# Side-chain changes at the interface of a SapB minibinder

## The target and its site

The target is the peptide transport system permease protein SapB of Salmonella enterica I, possibly represented here by a single domain. Its site is a set of strands rich in leucine, isoleucine and methionine, bordered by loops containing glycine and tyrosine. The binder is a 76-residue miniprotein with three helices.

Target sequence: MGYKASAMGKWSTAIGSYSQSTGDSSLALGVKSVSAGDRAIAMGASSSASGSYSMAMGVYANSSGAKSVALGYKSVASGATSSALGYQATASGDDSAAFGNGAKAIGTNSVALGSGSVAQEDNSVAVGNSTTQRQITYVAKGDIAPLRGRHRHLQ

Starting binder: SRFERLYRVAEALYNATTDPNEREFYALAMEMYSLAMEYLEGVKTEEDRAEVLRRMQASNARHEEFIERVNREREQ

Folding the sequences together gives this model.
């Protein structure tokens, strides 16, 4: 499916010039795309999905963490089970999530939510960065009822 | 499935933003997750796989056109 496309994995598919699909049941779709993880999907020119069950979608998108997802131009998901969704979004912490253009989720189990947000700390949610701060509005009071004793339910 | 959850995240982000470029990006993301789900989980024959792959190629082309447009806008 294209000049020098190479589908080496069992049931793998490579479409586009110089695409490579070496993982089993993997898909590489786009010029110079690489899908090396088993059941990985790389979709977009020069995209790379090397983690098992990972998915990289977008030009230069890179998903190297197992079960990670990078979606967007130059997005990067290198943490295990991380998710980067947005133009140049980065999710490098394990179990992290970066949602928004340029969002960066660096801490383990962190969430960067909103354009440009940076979640540096483990176990944190960032809704902005040092120069762009956001309010969180319309938080209902009753939504902590499962934690009514609050830290007692952490038992 | 995890693709269903990612679809729902993209949908929530679509609904939460008013920026037209961000909305278009998330709409394309929902489309791509839906096609990935179909490719990995739904096809039963090689003919069905070929059809889903053609739709994924078309979706990818629209995504690349979108990225080129956004990049041009940012350079202006």
């Amino acid at each position: 499916m294209g000049y020098k496309a190479s589908a080496m994995g069992k049931w793998s598919t490579a479409i586009g010039s110089y695409s490579q699909s070496t993982g089993d049941s993997s898909l590489a779709l786009g010029v110079k795309s690489v899908s090396a993880g088993d059941r990985a999907i790389a979709m977009g020119a020069s995209s790379s999905a090397s983690g098992s069950y990972s998915m990289a979608m977008g030009v230069y998108a890179n998903s190297s963490g197992a079960k990670s997802v990078a979606l967007g131009y130059k997005s990067v998901a290198s943490g295990a089970t991380s998710s980067a969704l947005g133009y140049q979004a980065t999710a490098s912490g394990d179990d992290s999530a970066a949602f928004g253009n340029g969002a960066k989720a660096i801490g383990t189990n962190s969430v960067a939510l909103g354009s440009g947000s940076v979640a540096q700390e483990d176990n944190s949610v960032a809704v902005g960065n040092s120069t762009t701060q956001r309010q969180i509005t319309y938080v209902a009071k009753g939504d902590i009822a499962p934690l009514r004793g609050r830290h007692r339910h952490l038992q | 499935s995890r693709f269903e959850r990612l679809y729902r995240v993209a949908e929530a982000l679509y609904n939460a933003t008013t920026d037209p470029n961000e909305r278009e990006f998330y709409a394309l993301a929902m489309e791509m997750y839906s096609l990935a789900m179909e490719y990995l989980e739904g096809v039963k024959t090689e003919e069905d796989r070929a059809e889903v792959l053609r739709r994924m190629q078309a979706s990818n082309a629209r995504h690349e056109e979108f990225i080129e447009r956004v990049n041009r806008e940012r350079e202006q």

All structures are models, and whether a change strengthens, weakens or preserves binding is computed, not measured. Every change is in the binder, and each variant is made from and compared with the working design, the best so far.

## Helices 1 and 2

R2Y probably leaves the binder holding the target less tightly. In helix 1, R2 hydrogen-bonds to the backbone of target Y53 and K67. Tyrosine has no reliable modelled placement, so the contacts cannot explain the loss, and the starting design stands.

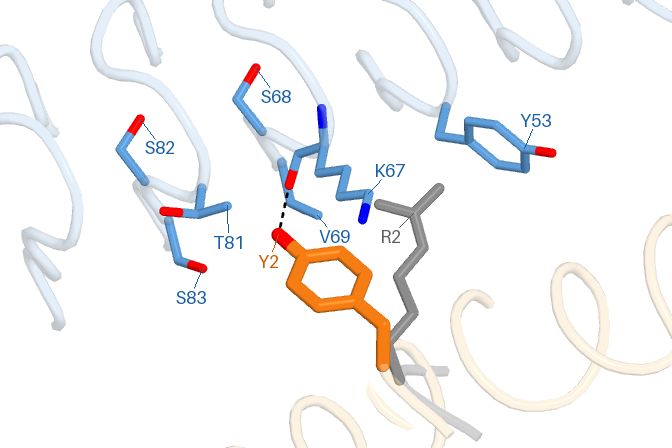
R2Y near target Y53, K67 and V69, with the old side chain gray, the new one orange and target residues blue. Only one of the repeated predictions is pictured each time, with dashes for its possible hydrogen bonds; the text counts only contacts that most of the models share.

For Y33F, predicted affinity rises sharply. In helix 2, Y33 lies against target M55, M57, V69 and L71; phenylalanine gives up M57 and reaches L85. Removing the hydroxyl plausibly spares the cost of burying a polar group among nonpolar side chains. Y33F enters the working design.

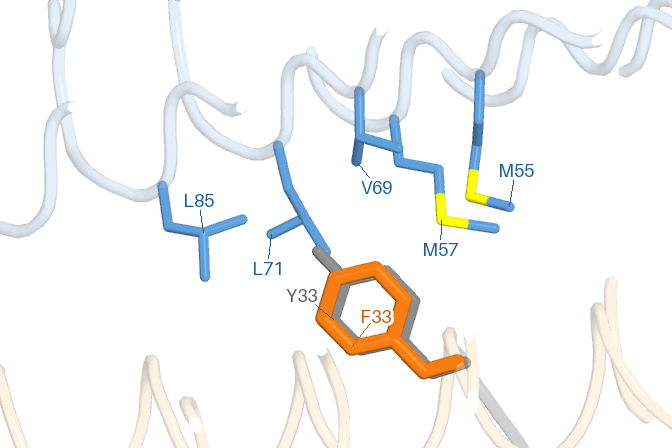
Y33F among target M55, M57, V69, L71 and L85.

Carrying E22Y and R49Q, the binder is predicted to form a much weaker interaction. E22, in helix 2, only grazes target N101, whereas tyrosine rests against it and forms a hydrogen bond. In helix 3, however, R49 hydrogen-bonds to target T13, and glutamine finds no stable partner. That loss may outweigh the gain, but neither change is isolated, and both are dropped.

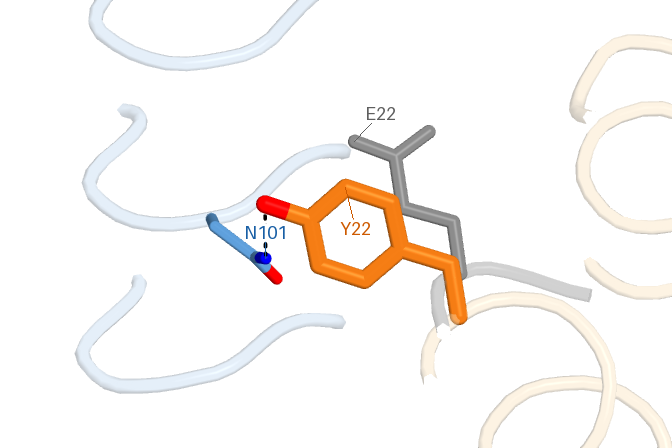
E22Y beside target N101.

## Helix 3 and the neighbouring loops

What H63F does is improve predicted binding. H63 lies on target G58; phenylalanine keeps that contact and adds target L71, while binder I67 also settles onto G58. Glycine leaves the backbone exposed to a flat ring, and a nonpolar ring probably suits the nearby leucine better than histidine does. H63F is carried forward.

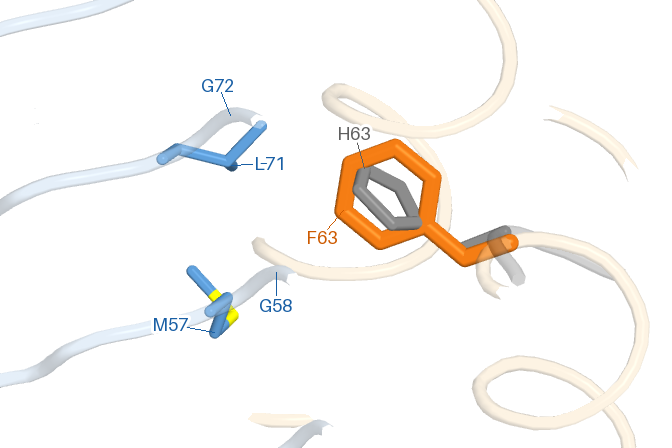
H63F with target M57, G58, L71 and G72.

Applied to this design, Q57R is predicted to be about neutral. Glutamine and arginine both lie against target I15 and L29, presumably through their methylene groups, and the new charge finds no partner. Binder Y26 gains contact with target L85 to no evident benefit, and Q57 stays.

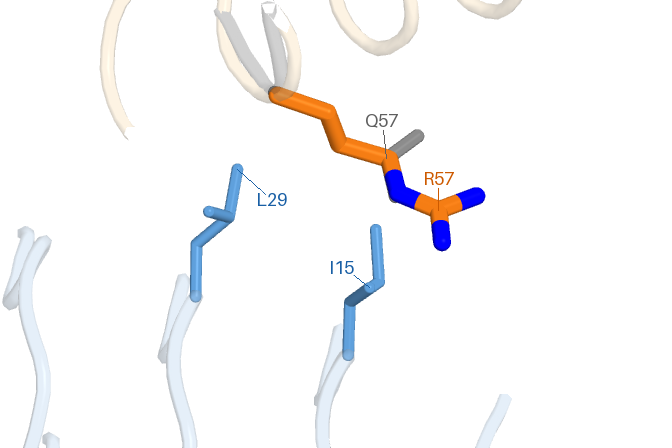
Q57R beside target I15 and L29.

M56L with F63N probably leaves the binder far less tightly bound. M56 spans target L27 and M43, but the shorter leucine reaches only M43. Asparagine at position 63 loses target L71 and scarcely meets G58, and binder R2, A36 and I67 also lose contacts. Both changes reduce nonpolar coverage, so either could be responsible, and neither is kept.

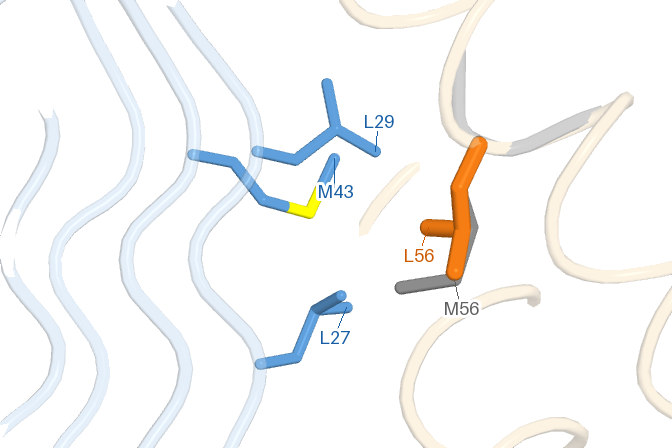
M56L near target L27, L29 and M43.

Predicted affinity falls steeply with E64W. E64 hydrogen-bonds to the backbone of target A45 and touches V59; tryptophan retains only the V59 contact. Further along the helix, binder I67 leaves target G58 and V59, and binder N71 leaves target Y73. The bulky ring may displace this stretch from the loops, and E64 remains.

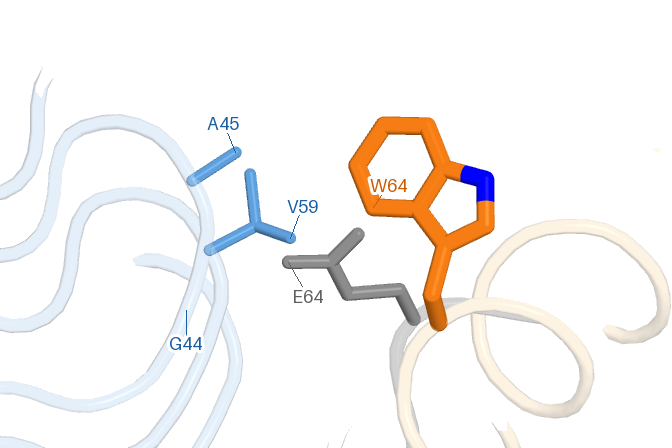
E64W beside target G44, A45 and V59.

With R74W, the modelled interaction is weaker than that of the working design. Arginine and tryptophan both rest on target Y87, so the indole adds no partner, and binder I67 loses target G58. A flexible cation may suit the tyrosine ring better, although the contacts do not establish this. R74 is retained.

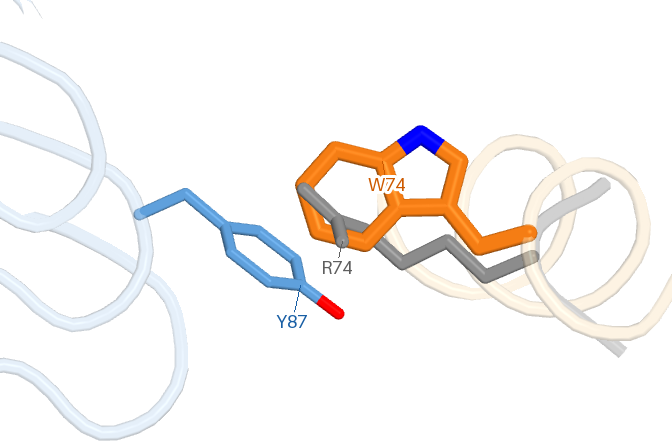
R74W against target Y87.

## The central leucines and the helix 3 edge

A29V greatly reduces predicted binding. In helix 2, alanine and valine both touch target L71, but with valine, binder F33 loses target L85, F63 loses target L71 and I67 loses target G58. The branched side chain appears to act as a wedge that holds its neighbours off the surface, and A29 stays.

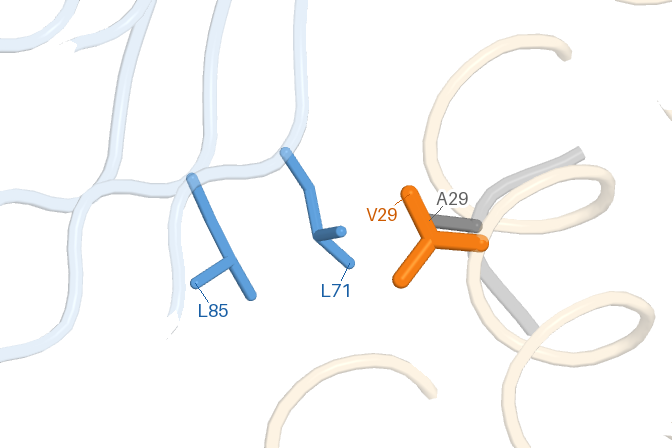
A29V facing target L71 and L85.

E64P is predicted to be highly detrimental. Proline keeps neither the hydrogen bond to target A45 nor the contact with V59, and binder F25, F63 and I67 each lose a contact. Lacking an amide hydrogen, proline probably distorts helix 3 as well. The change is discarded.

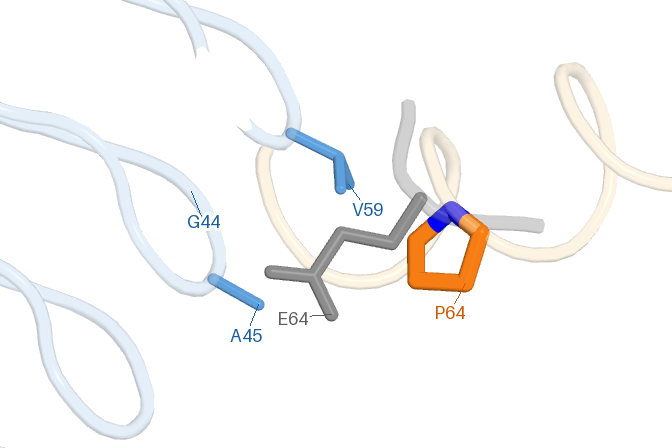
E64P near target G44, A45 and V59.

N71H probably leaves the binder about as tightly bound as before. Near the end of helix 3, histidine preserves asparagine's contact with target Y73 and hydrogen bond to Y87, and also lies against Y87. Binder I67 trades target G58 and V59 for Y87, so gains and losses may cancel. The working design keeps N71.

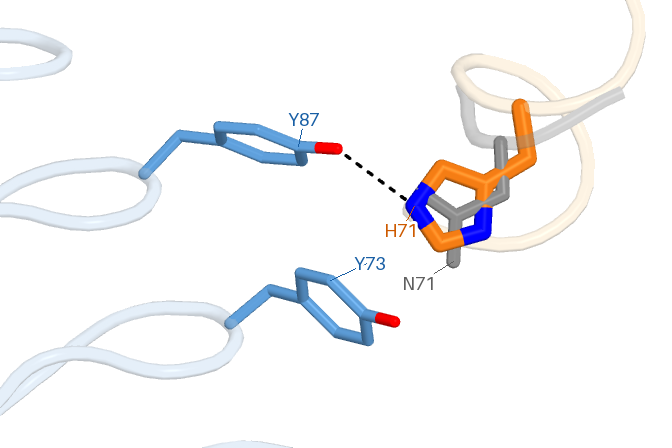
N71H with target Y73 and Y87.

Predicted affinity stays essentially level with Q57E. Glutamate keeps target L29 but lets go of I15. Together with Q57R, this suggests that the position tolerates either charge and that its I15 contact contributes little. Q57 is again retained.

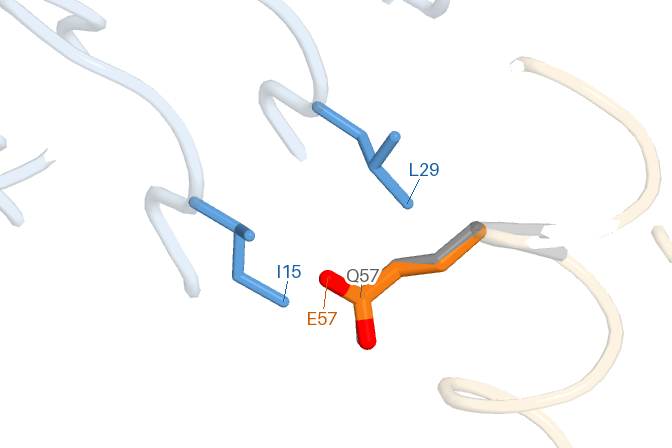
Q57E beside target I15 and L29.

Carrying Q57M and N60F, the binder forms a weaker predicted interaction. Methionine meets target I15 and L29, as glutamine does. N60 touches target L29 and hydrogen-bonds to the backbone of G44, whereas phenylalanine lies on target M43, G44 and M57 without that bond. Despite some gains elsewhere, binder E64 and R2 lose their bonds to target A45 and Y53, and F33 loses target L85. Added nonpolar contact may not repay the lost backbone bonds, but the changes cannot be separated, and both are dropped.

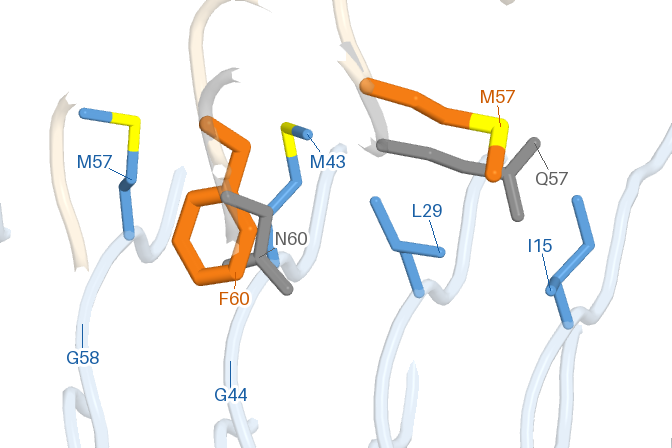
Q57M and N60F with target I15, L29, M43, G44, M57 and G58.

## The start of helix 1 and the middle of the site

R2Q with L6N sharply reduces predicted binding. Glutamine keeps arginine's hydrogen bond to the backbone of target K67 but not the one to Y53. Asparagine at position 6 still touches target V69, as leucine does, and bonds to S83, while binder F33, Q57 and N60 lose contacts. Placing an amide against valine is a plausible cost, though it is not tested alone. Neither change is adopted from this variant.

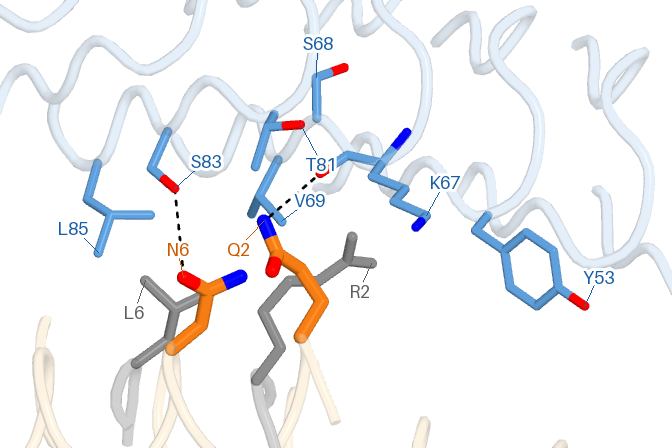
R2Q and L6N near target Y53, K67, V69 and S83.

Applied together, R2Q and M32A are predicted to be beneficial. Here glutamine gives up target K67 but bonds to the backbone of Y53 and rests against that residue. In helix 2, alanine still touches target M57, as methionine does. Binder F3, L6 and L40 gain target Y53, S83 and R39 respectively, while A29 draws back from target L71. Smaller side chains may let the helices seat more closely, though neither change can take the credit alone. Both enter the working design.

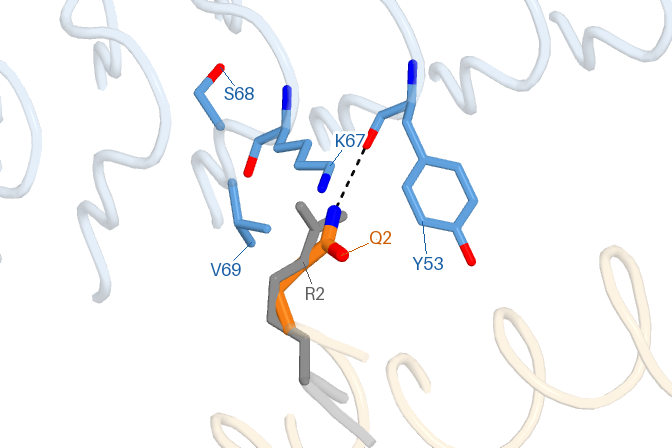
R2Q beside target Y53, K67, S68 and V69.

E64D probably leaves the binder holding the target about as tightly. The shorter aspartate loses the hydrogen bond to target A45 and merely brushes G44 and V59, and binder Q57 loses target I15. That bond thus seems dispensable, which points to bulk and helix distortion as likelier problems for tryptophan and proline. E64 stays.

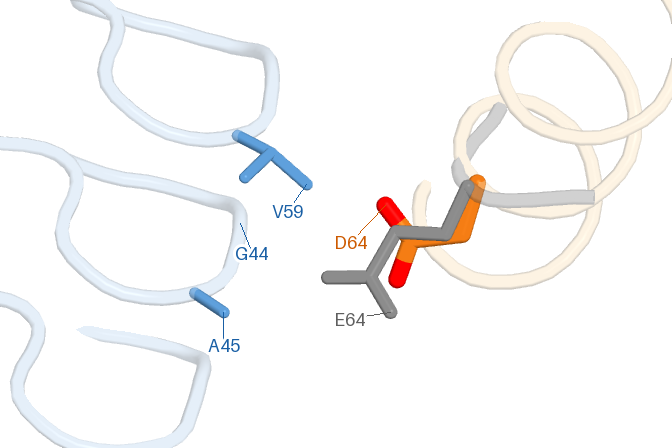
E64D near target G44, A45 and V59.

With A29I, predicted affinity drops steeply. Alanine now has little contact with target L71, whereas isoleucine engages both L71 and L85. Yet binder F3 and L40 lose target Y53, and L40 also loses target R39. As with valine, local bulk seems to disturb the fit elsewhere, and A29 is retained.

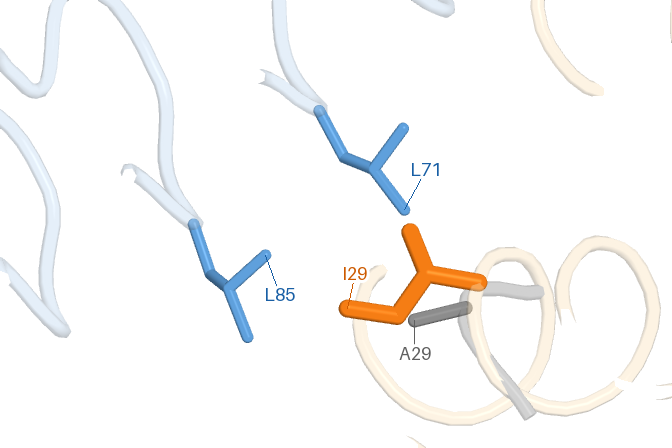
A29I against target L71 and L85.

Carrying A32F and E64Q, the binder forms a far weaker predicted interaction. Phenylalanine extends alanine's contact with target M57 to I41, M43, M55 and L71, while glutamine at position 64 loses the bond to target A45 and finds no lasting partner. Binder Q2 and F3 lose target Y53, and L6 loses target S83. The ring may prop helix 1 away, although the loss of charge at position 64 could also matter. Both changes are discarded.

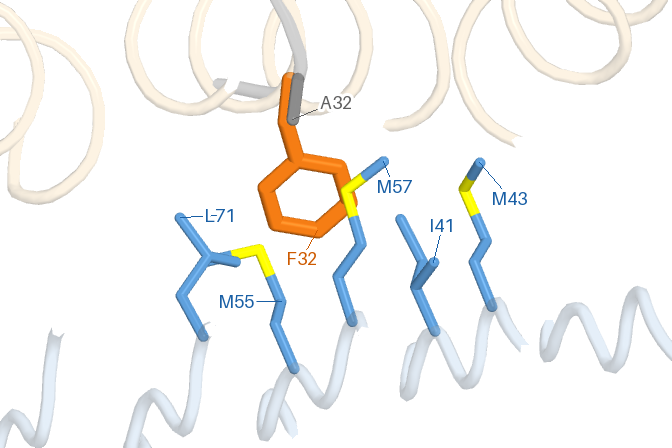
A32F among target I41, M43, M55, M57 and L71.

A29W with F63S greatly reduces predicted binding. Beforehand, A29 skims target L71, and F63 covers target M57, G58 and G72. Neither replacement can be placed with confidence, so the contacts offer no explanation. Crowding at position 29 and removal of the ring at 63 would both fit the earlier variants, and neither change is kept.

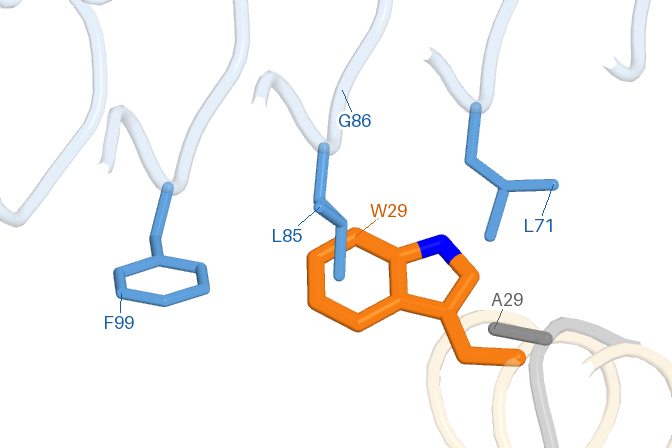
A29W with target L71, L85, G86 and F99.

## The complete interface

The best design carries R2Q, M32A, Y33F and H63F. It is predicted to bind far better than the starting design, and its interface is modelled with confidence.

Final binder: SQFERLYRVAEALYNATTDPNEREFYALAMEAFSLAMEYLEGVKTEEDRAEVLRRMQASNARFEEFIERVNREREQ

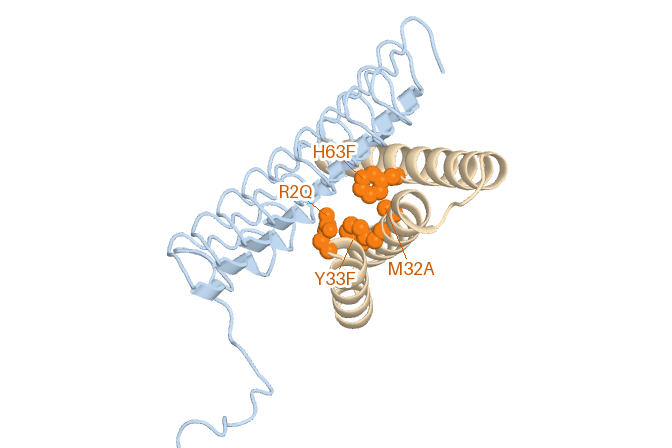
The final complex, with the target pale blue, the binder pale orange and side chains that differ from the start as orange spheres.

The predictions favor nonpolar coverage of the central strands, with phenylalanine at binder position 33 on target M55, V69, L71 and L85, and at 63 on target M57, G58 and G72. These are the improvements traceable to single changes. Around them, binder F3, L6, F25, L40 and M56 extend the nonpolar surface, although none is tested alone.

Beside these large residues, the predictions favor small ones: alanine at binder position 29 and, with glutamine at 2, alanine at 32. At the loops they favor polar residues, with binder Q2 and N60 bonded to the backbone of target Y53 and G44, an acidic residue at 64, and asparagine or histidine at 71 and arginine at 74 against target Y87. Position 57 accepts glutamine, arginine or glutamate.

The predictions disfavor larger side chains at binder position 29, tyrosine at 2, tryptophan at 64 or 74, and proline at 64. Paired changes also argue, less firmly, against small polar residues at 6 or 63, aromatic rings at 32 or 60, and glutamine in place of R49. In these models, a side chain that gains contacts of its own is a poor bargain if its neighbours lose their fit.